# Designing an antibody against a putative Streptomyces MutT family protein

The target was a putative MutT family protein from an unclassified Streptomyces, possibly just one domain of it.

Target sequence: MTGEESRYTLPVHVHVLVRSGDRVLLLRRSDQLPGGGRWQLPGGHLEEGESVPAAAARELAEETGLFVQEADLRFVHATHYRTSMGAGRLALFFLAGHCTGSVRNLEPDRCRETGFFAMDDLPSGLLPDTARALAAGGDAFSTAGWDPAPDPAPR

Starting antibody Fv (heavy chain H: and light chain L:, each numbered sequentially; target residues carry no prefix): VH: EVQLLESGGGLEQPGGSLRLSCVVSGFKLNRYYNNWVRQAPGKGLEWVAIIDDFDGEKYHADSVKGRFTISRDDSKNTLFLQMNNLRAEDTAVYYCTTSYDDPDYITIGFWGQGTLVTVSS VL: DIVMTQSPLSLPVSPGEPASISCRSTQSLLFNGGNILDWYLQKPGQSPQLLIYLASFRASGVPDRFSGSGSGTYFTLKISRVEAEDFGVYYCVQGAKVPITFGQGTKLEIK

Structure prediction before any mutation:
């Protein structure tokens, strides 16, 4: 092995809150995917070569056809979480300001339906990270799954 | 439309080796956690190994650690289980599965139809 | 490791009658705000199929006669009226910690 020692890396996920009054946009995962029928915020992975706000705007457009300018995205929350396998991940949440377009389901092989839901009448099958983000008060940062160690198996 | 098809099972002697394959269609395997789960004849289900959806980090059950290796070929959308130094207690139907870990938990969602491994002296 | 214990291991029932299966874990299955406990049905000659996830949510296509409840270390699967297609072996499984562990199975069989 002749390369330099690599640094620890982790996935970054971006998520977008789109509101209409007191309602929030949610996407229902396709039945043909693991976890099918559950509801989540629009979002996805940060990819190489793009900024975090660019990724948030891109994912929103790809999934729904809504366009938001990066300047109209407001950071609202971050979660540094650990999976049950012990892998660390970073989820970043943005509130979309002014959007143009109408909501569509642009990835029907991955998304079964879309909907706006009142915050006091959210659907029952929310993915846990979505539920946590929607329940976060004014806190900018949270952690999940880091204590207690060492519950995950090695490696 | 979604399919997980296992192959490579068969009869082997103790100390021998087998390689199981699972060809997946209908979704990209590397976007989800992938598992092997086995079921000995007349017995319950036992998790064998998992490979993650990011760097291919691998975890194996203690009963198979050092003998079995899970792996994935993303270009062929195929999951593998290399089984070395087989023992009679490895006799089971082996299921290829996927699981969803978004973001905080693992739920096994899709299952193949299974491939039988028999280890007998 | 988290040990999962199901009760009963065999449950004879007549079609049309209710059924109830319990599952107990040696550790809390609450992980990051969710109860990470799933229920599966394995019919004879078939692969397991998901019925209930996160303790209480029905998987897509699962009839509403199936319901899950519980929290922490004790969980219950109920069938309000057993149908002919419901016979088979039911498993609970935890995904809160690696290694993933299954209950022993409960065989639901015709009385």
């Amino acid at each position: 092995m002749t390369g330099e020692e690599s640094r620890y890396t982790l996935p970054v996920h971006v998520h977008v809150l789109v509101r209409s009054g007191d309602r929030v946009l949610l996407l229902r995962r396709s039945d043909q995917l693991p976890g099918g029928g559950r509801w989540q915020l629009p979002g996805g992975h940060l990819e190489e070569g793009e900024s975090v706000p660019a990724a948030a705007a891109r994912e929103l457009a790809e999934e729904t056809g809504l366009f938001v300018q990066e300047a109209d995205l407001r950071f609202v929350h971050a979660t540094h979480y650990r999976t049950s396998m012990g892998a660390g991940r970073l989820a970043l949440f943005f509130l979309a300001g002014h959007c143009t377009g109408s909501v569509r389901n642009l990835e029907p092989d991955r998304c079964r339906e879309t909907g706006f839901f009142a915050m006091d009448d959210l659907p029952s099958g929310l993915l846990p990270d979505t539920a946590r983000a929607l329940a976060a008060g004014g806190d900018a940062f949270s952690t999940a799954g880091w204590d207690p160690a060492p519950d995950p198996a090695p490696r | 439309e979604v399919q997980l098809l296992e192959s490579g099972g068969g009869l082997e002697q103790p100390g021998g080796s087998l390689r199981l394959s699972c060809v997946v269609s209908g979704f990209k395997l590397n976007r989800y956690y992938n598992n092997w789960v086995r079921q000995a004849p007349g017995k319950g289900l036992e998790w064998v190994a998992i490979i993650d959806d990011f760097d291919g980090e691998k975890y194996h059950a203690d009963s198979v650690k050092g003998r079995f290796t899970i792996s994935r070929d993303d270009s062929k959308n195929t999951l593998f289980l290399q089984m070395n130094n087989l023992r009679a207690e490895d006799t089971a139907v082996y299921y290829c599965t996927t699981s969803y870990d978004d973001p905080d938990y693992i739920t096994i969602g899709f299952w193949g139809q299974g491939t039988l491994v028999t280890v007998s002296s | 490791d988290i040990v999962m214990t199901q009760s009963p291991l065999s449950l004879p029932v007549s079609p049309g009658e209710p059924a109830s299966i319990s599952c107990r874990s040696t550790q809390s299955l609450l992980f990051n705000g969710g109860n990470i406990l799933d229920w599966y049905l394995q019919k004879p000659g078939q692969s397991p199929q998901l019925l209930i996830y996160l303790a209480s949510f029905r998987a897509s296509g699962v009839p509403d006669r199936f319901s899950g409840s519980g929290s922490g270390t004790y969980f219950t699967l109920k069938i309000s009226r057993v149908e002919a297609e419901d016979f088979g072996v039911y498993y609970c499984v935890q995904g809160a910690k690696v290694p993933i562990t299954f209950g022993q199975g409960t065989k639901l069989e015709i009385k």

All structures and binding effects here are computed predictions, not experimental measurements.

## L:G95→D

L:G95→D was predicted to weaken binding. The backbone of this CDR-L3 glycine had hydrogen-bonded to target S84. The mutant could not be placed confidently, so it is only an inference that a charged side chain fitted poorly there.

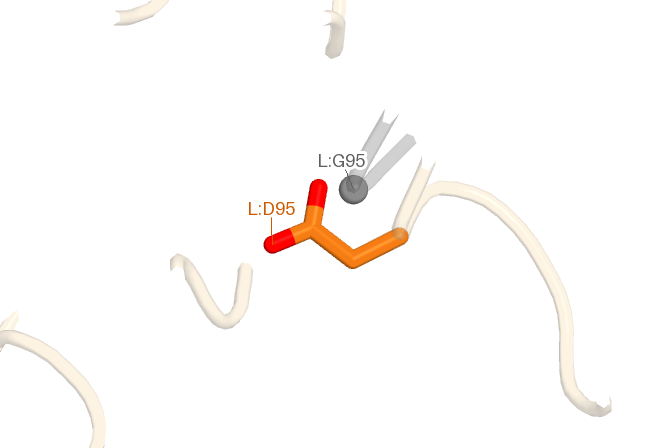
L:G95→D, with the old side chain gray, the new one orange, and no target residues (blue in other close-ups) near enough to draw. Only one of the repeated predictions is pictured each time, with dashes for its possible hydrogen bonds; some don't hold up in repeat predictions, and the text doesn't count them.

## H:F54→A

Predicted binding was essentially unchanged by H:F54→A. In CDR-H2, the phenylalanine had rested against L10 and P11, while alanine reached only P11. H:Y59 also lost touch with A153. The starting design apparently could spare both contacts.

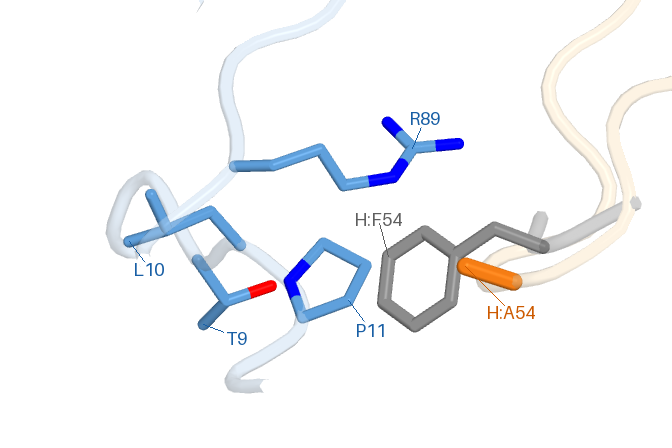
H:F54→A beside target T9, L10, P11 and R89.

## H:F110→R

H:F110→R weakened predicted binding. This CDR-H3 ring had lain against the loop formed by Q32, L33 and P34. Arginine probably made a poor partner for the nonpolar leucine and proline, though the mutant's pose was too uncertain to confirm that.

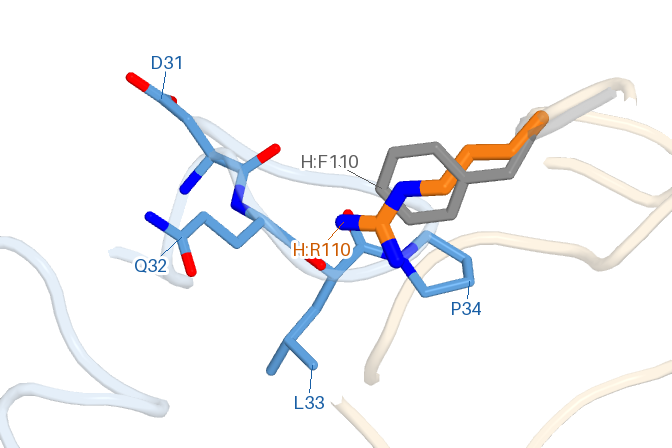
H:F110→R laid onto the earlier design's pose, with target D31, Q32, L33 and P34.

## H:I50→L

The CDR-H2 substitution H:I50→L made little difference to predicted binding. Both residues pressed against M85, whose flexible, hydrophobic side chain seemed to accommodate either shape.

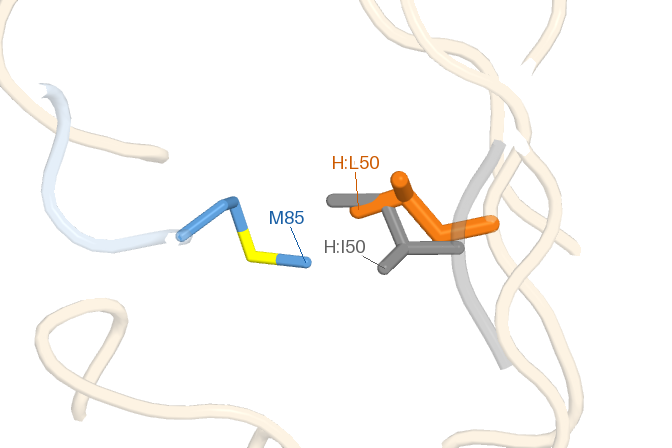
H:I50→L next to target M85.

## H:D104→G

H:D104→G was predicted to strengthen binding greatly, and became the current lead. The CDR-H3 aspartate had formed a salt bridge with R132, whereas glycine only brushed the stretch from Y81 to S84. Elsewhere, H:F27 gained contact with P34, H:D52 and H:E57 replaced H:Y59 and H:I106 against M85, and H:Y59 left A153.

Why would giving up a salt bridge help? Glycine can adopt backbone angles that other residues resist, which may have let the loop settle more comfortably. Shedding a negative charge from a loop near D129 may also have contributed.

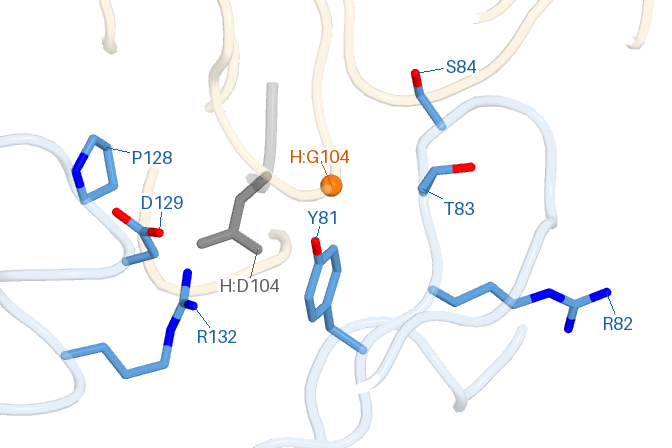
H:D104→G among target Y81 to S84, P128, D129 and R132.

## H:D101→V

With H:D101→V, predicted binding stayed level with the current lead. This CDR-H3 aspartate had only grazed R29, and valine made no lasting contact. New hydrogen bonds from H:Y32 to R29 and H:Y100 to Q40 may have been offset by H:D102, which lost its salt bridge with R38 and approached the like-charged D129.

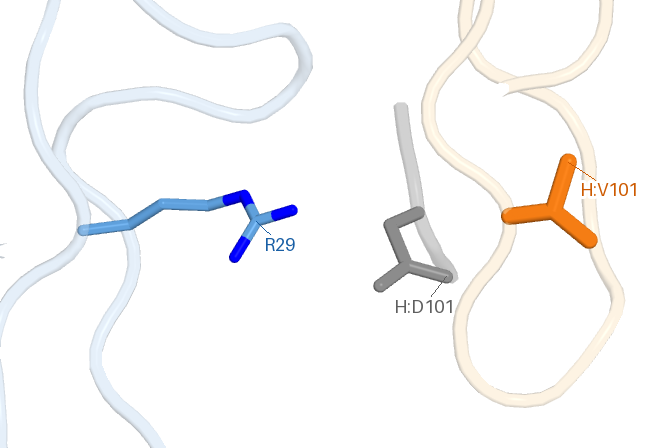
H:D101→V near target R29.

## H:F54→V

H:F54→V was predicted to weaken binding. Like alanine earlier, valine kept P11 and lost L10, so that loss alone did not explain the result. H:E57 also ceded M85 to H:Y59, and H:Y100 left R38. Valine's branched shape could have mattered, but so could the changed background, which now carried H:G104.

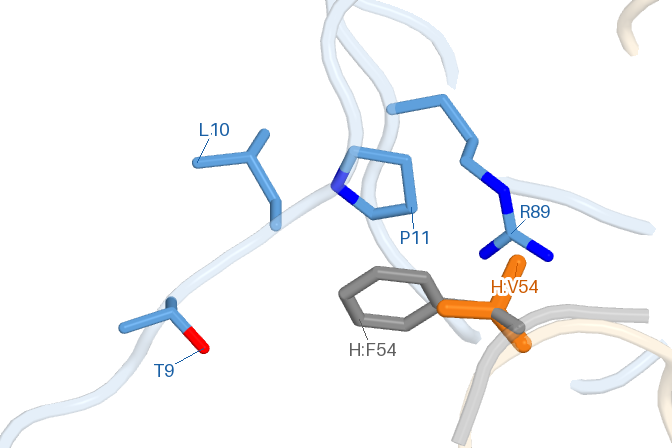
H:F54→V with target T9, L10, P11 and R89.

## H:T98→Y

Predicted binding weakened with H:T98→Y, at the base of CDR-H3. Threonine had scarcely reached P34, while tyrosine leaned on it and hydrogen-bonded to the Q32 backbone. However, H:F27 lost P34, and H:Y100 lost G35 and R38. The larger ring probably displaced useful neighbours, a cost that new contacts with R29 and R38 did not repay.

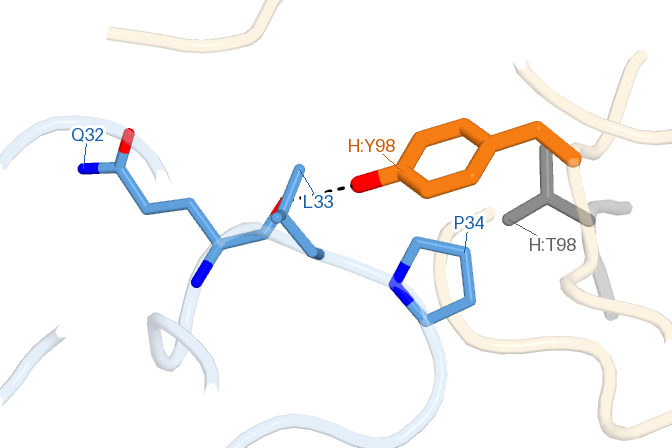
H:T98→Y beside target Q32, L33 and P34.

## H:Y32→D

In CDR-H1, H:Y32→D was predicted to weaken binding. Aspartate kept the tyrosine's contact with P34 and added a salt bridge with R29, but H:D102 lost its own with R38. Aromatic rings stack well on proline, and a small, charged group was probably a poor replacement.

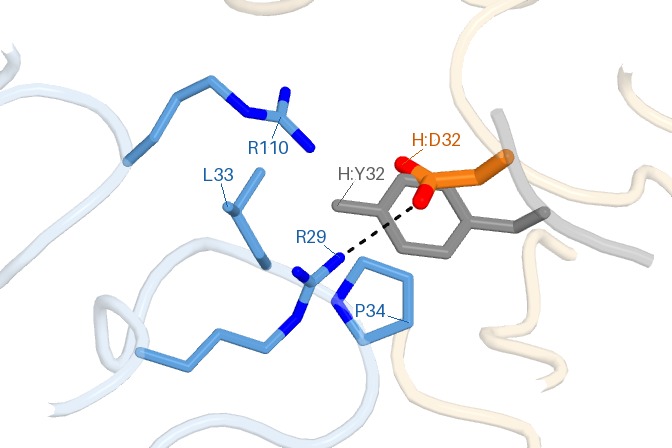
H:Y32→D amid target R29, L33, P34 and R110.

## H:Y32→R

The opposite charge, H:Y32→R, weakened predicted binding sharply and left no reliable pose. With both charges faring worse, the position seemed to favor its uncharged ring against P34. Repulsion from target R29 and R110 may have added to arginine's penalty.

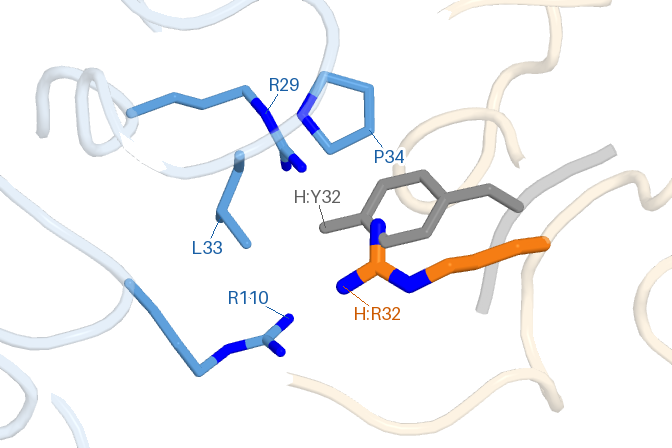
H:Y32→R with target R29, L33, P34 and R110.

## L:N32→L

L:N32→L was predicted to weaken binding. Leucine retained this CDR-L1 asparagine's contact with A144 and gained a backbone hydrogen bond to R132, while H:Y32 picked up L33. These contacts did not account for the decline.

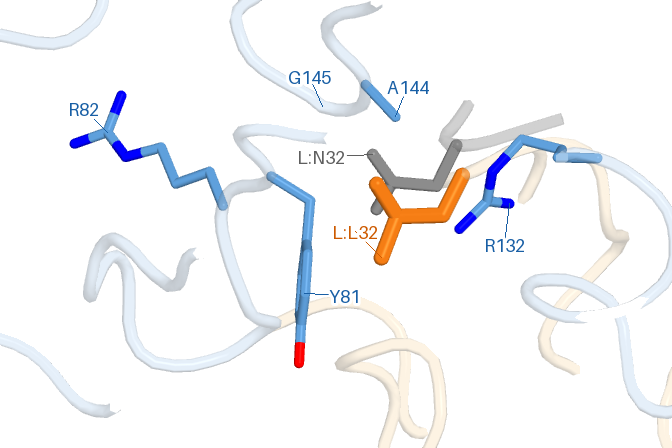
L:N32→L near target Y81, R82, R132, A144 and G145.

## H:G109→D

H:G109→D strengthened predicted binding and was carried forward as the current lead. This CDR-H3 glycine had made no stable contact. Aspartate nestled against P34, hydrogen-bonded to the G35 backbone and took over the R38 salt bridge from H:D102. H:Y100 traded its R38 contact for a hydrogen bond to Q40. The likely advantage was one short side chain satisfying both a backbone group and a positive charge from previously unused space.

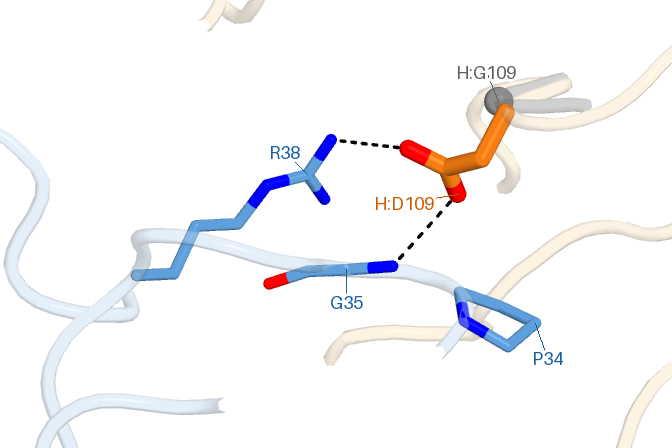
H:G109→D beside target P34, G35 and R38.

## L:V98→L

L:V98→L left predicted binding about where it was. Both residues touched M85 and formed a backbone-to-backbone hydrogen bond with S84, which needs no particular side chain. Lost contacts between H:E57 and M85, and between H:T107 and R38, had no evident cost.

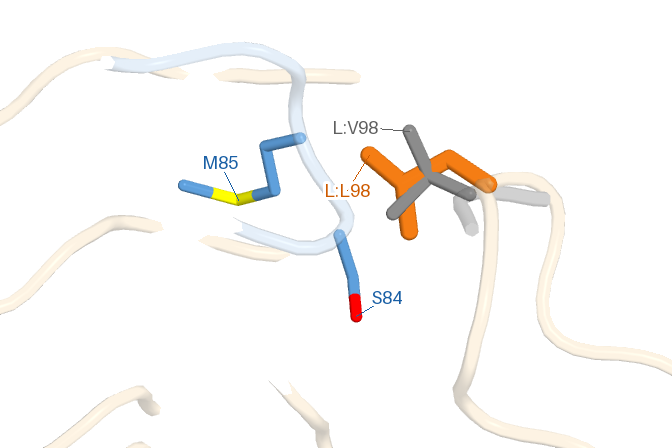
L:V98→L next to target S84 and M85.

## H:E57→K

The CDR-H2 charge reversal H:E57→K was predicted to strengthen binding, and this mutant became the current lead. Glutamate had lain against M85, while lysine made no persistent target contact. H:Y32 gained a hydrogen bond to R29 and the H:D101 backbone gained one to R89, although H:D53 lost its R89 salt bridge and H:T107 left R38. The benefit was probably indirect, perhaps from easing the crowding of negative charge in a loop that also held H:D52 and H:D53.

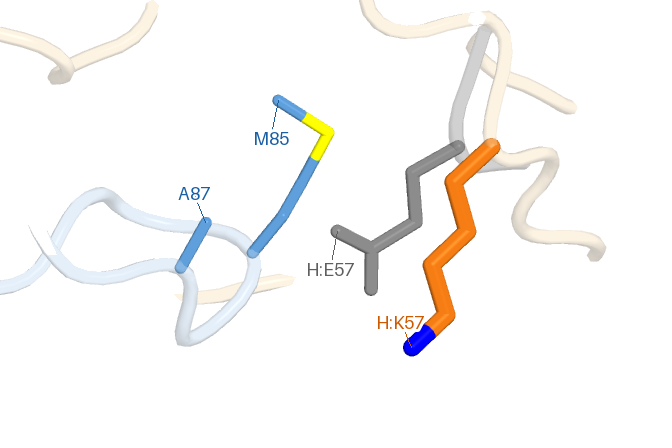
H:E57→K near target M85 and A87.

## L:L54→Y

No real change in predicted binding followed L:L54→Y in CDR-L2. Tyrosine sat against P128, as leucine had. H:Y105 lost that proline, while the backbones of H:P103 and H:I106 gained hydrogen bonds to Y81 and S84, respectively, in an apparently even trade.

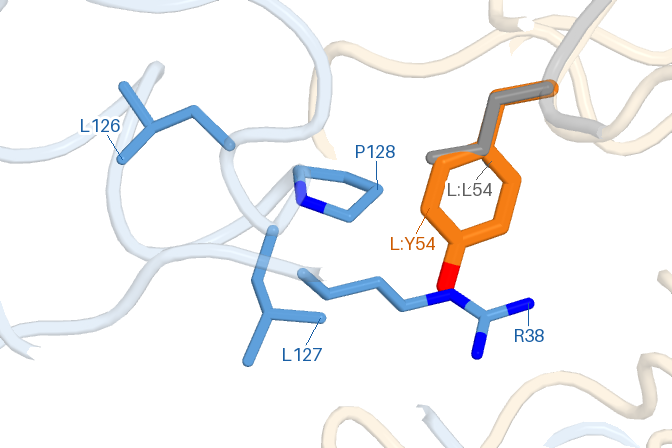
L:L54→Y with target R38, L126, L127 and P128.

## L:F57→M

L:F57→M was likewise neutral for predicted binding. Methionine covered S124 and G125 just as the phenylalanine had, suggesting that this part of CDR-L2 did not need an aromatic ring.

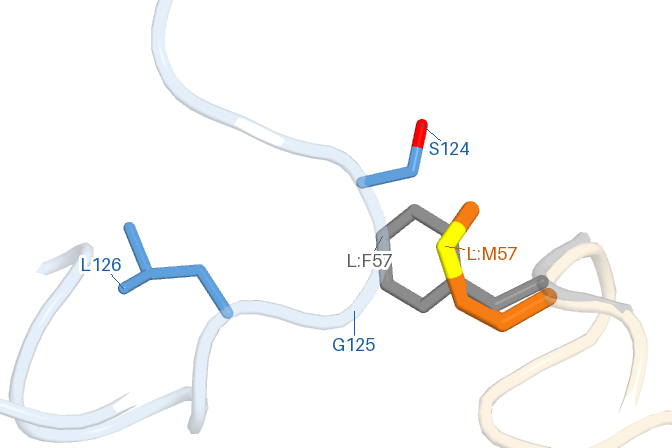
L:F57→M beside target S124, G125 and L126.

## The best design

The best design combined H:D104→G + H:G109→D + H:E57→K. It was predicted to bind far more strongly than the starting antibody, with a confidently modelled interface.

Final sequence: VH: EVQLLESGGGLEQPGGSLRLSCVVSGFKLNRYYNNWVRQAPGKGLEWVAIIDDFDGKKYHADSVKGRFTISRDDSKNTLFLQMNNLRAEDTAVYYCTTSYDDPGYITIDFWGQGTLVTVSS VL: DIVMTQSPLSLPVSPGEPASISCRSTQSLLFNGGNILDWYLQKPGQSPQLLIYLASFRASGVPDRFSGSGSGTYFTLKISRVEAEDFGVYYCVQGAKVPITFGQGTKLEIK

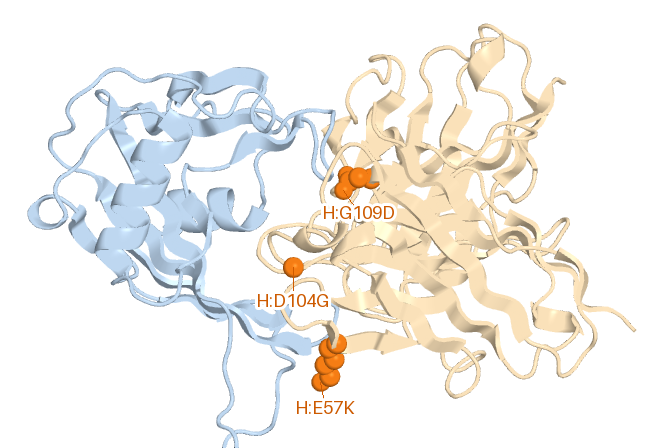
The whole final complex, with the target pale blue, the binder pale orange and side chains that differ from the start as orange spheres.

## What this target wants from a binder

Around the target's Q32 to G35 loop, the predictions favored uncharged aromatic rings at H:Y32 and H:F110, joined in the final model by H:F27 and H:Y100. Beside them, they favored a small acidic residue, H:D109, reaching both G35 and R38.

At S84, the modelled interface relied on backbone hydrogen bonds from H:G104, L:G95, L:A96 and L:V98, and both glycines were preferred to aspartate. M85 accepted either hydrophobic residue tried at H:50 and L:98, and L:54 and L:57 were similarly tolerant. Lysine was favored over glutamate at H:57, despite making no steady contact.

The predictions argued against charge at H:32, arginine at H:110, a bulky ring at H:98, leucine at L:32 and valine at H:54. They also gave no reason to chase salt bridges for their own sake: adding one at H:32 came with weaker predicted binding, and the largest single gain came with giving one up.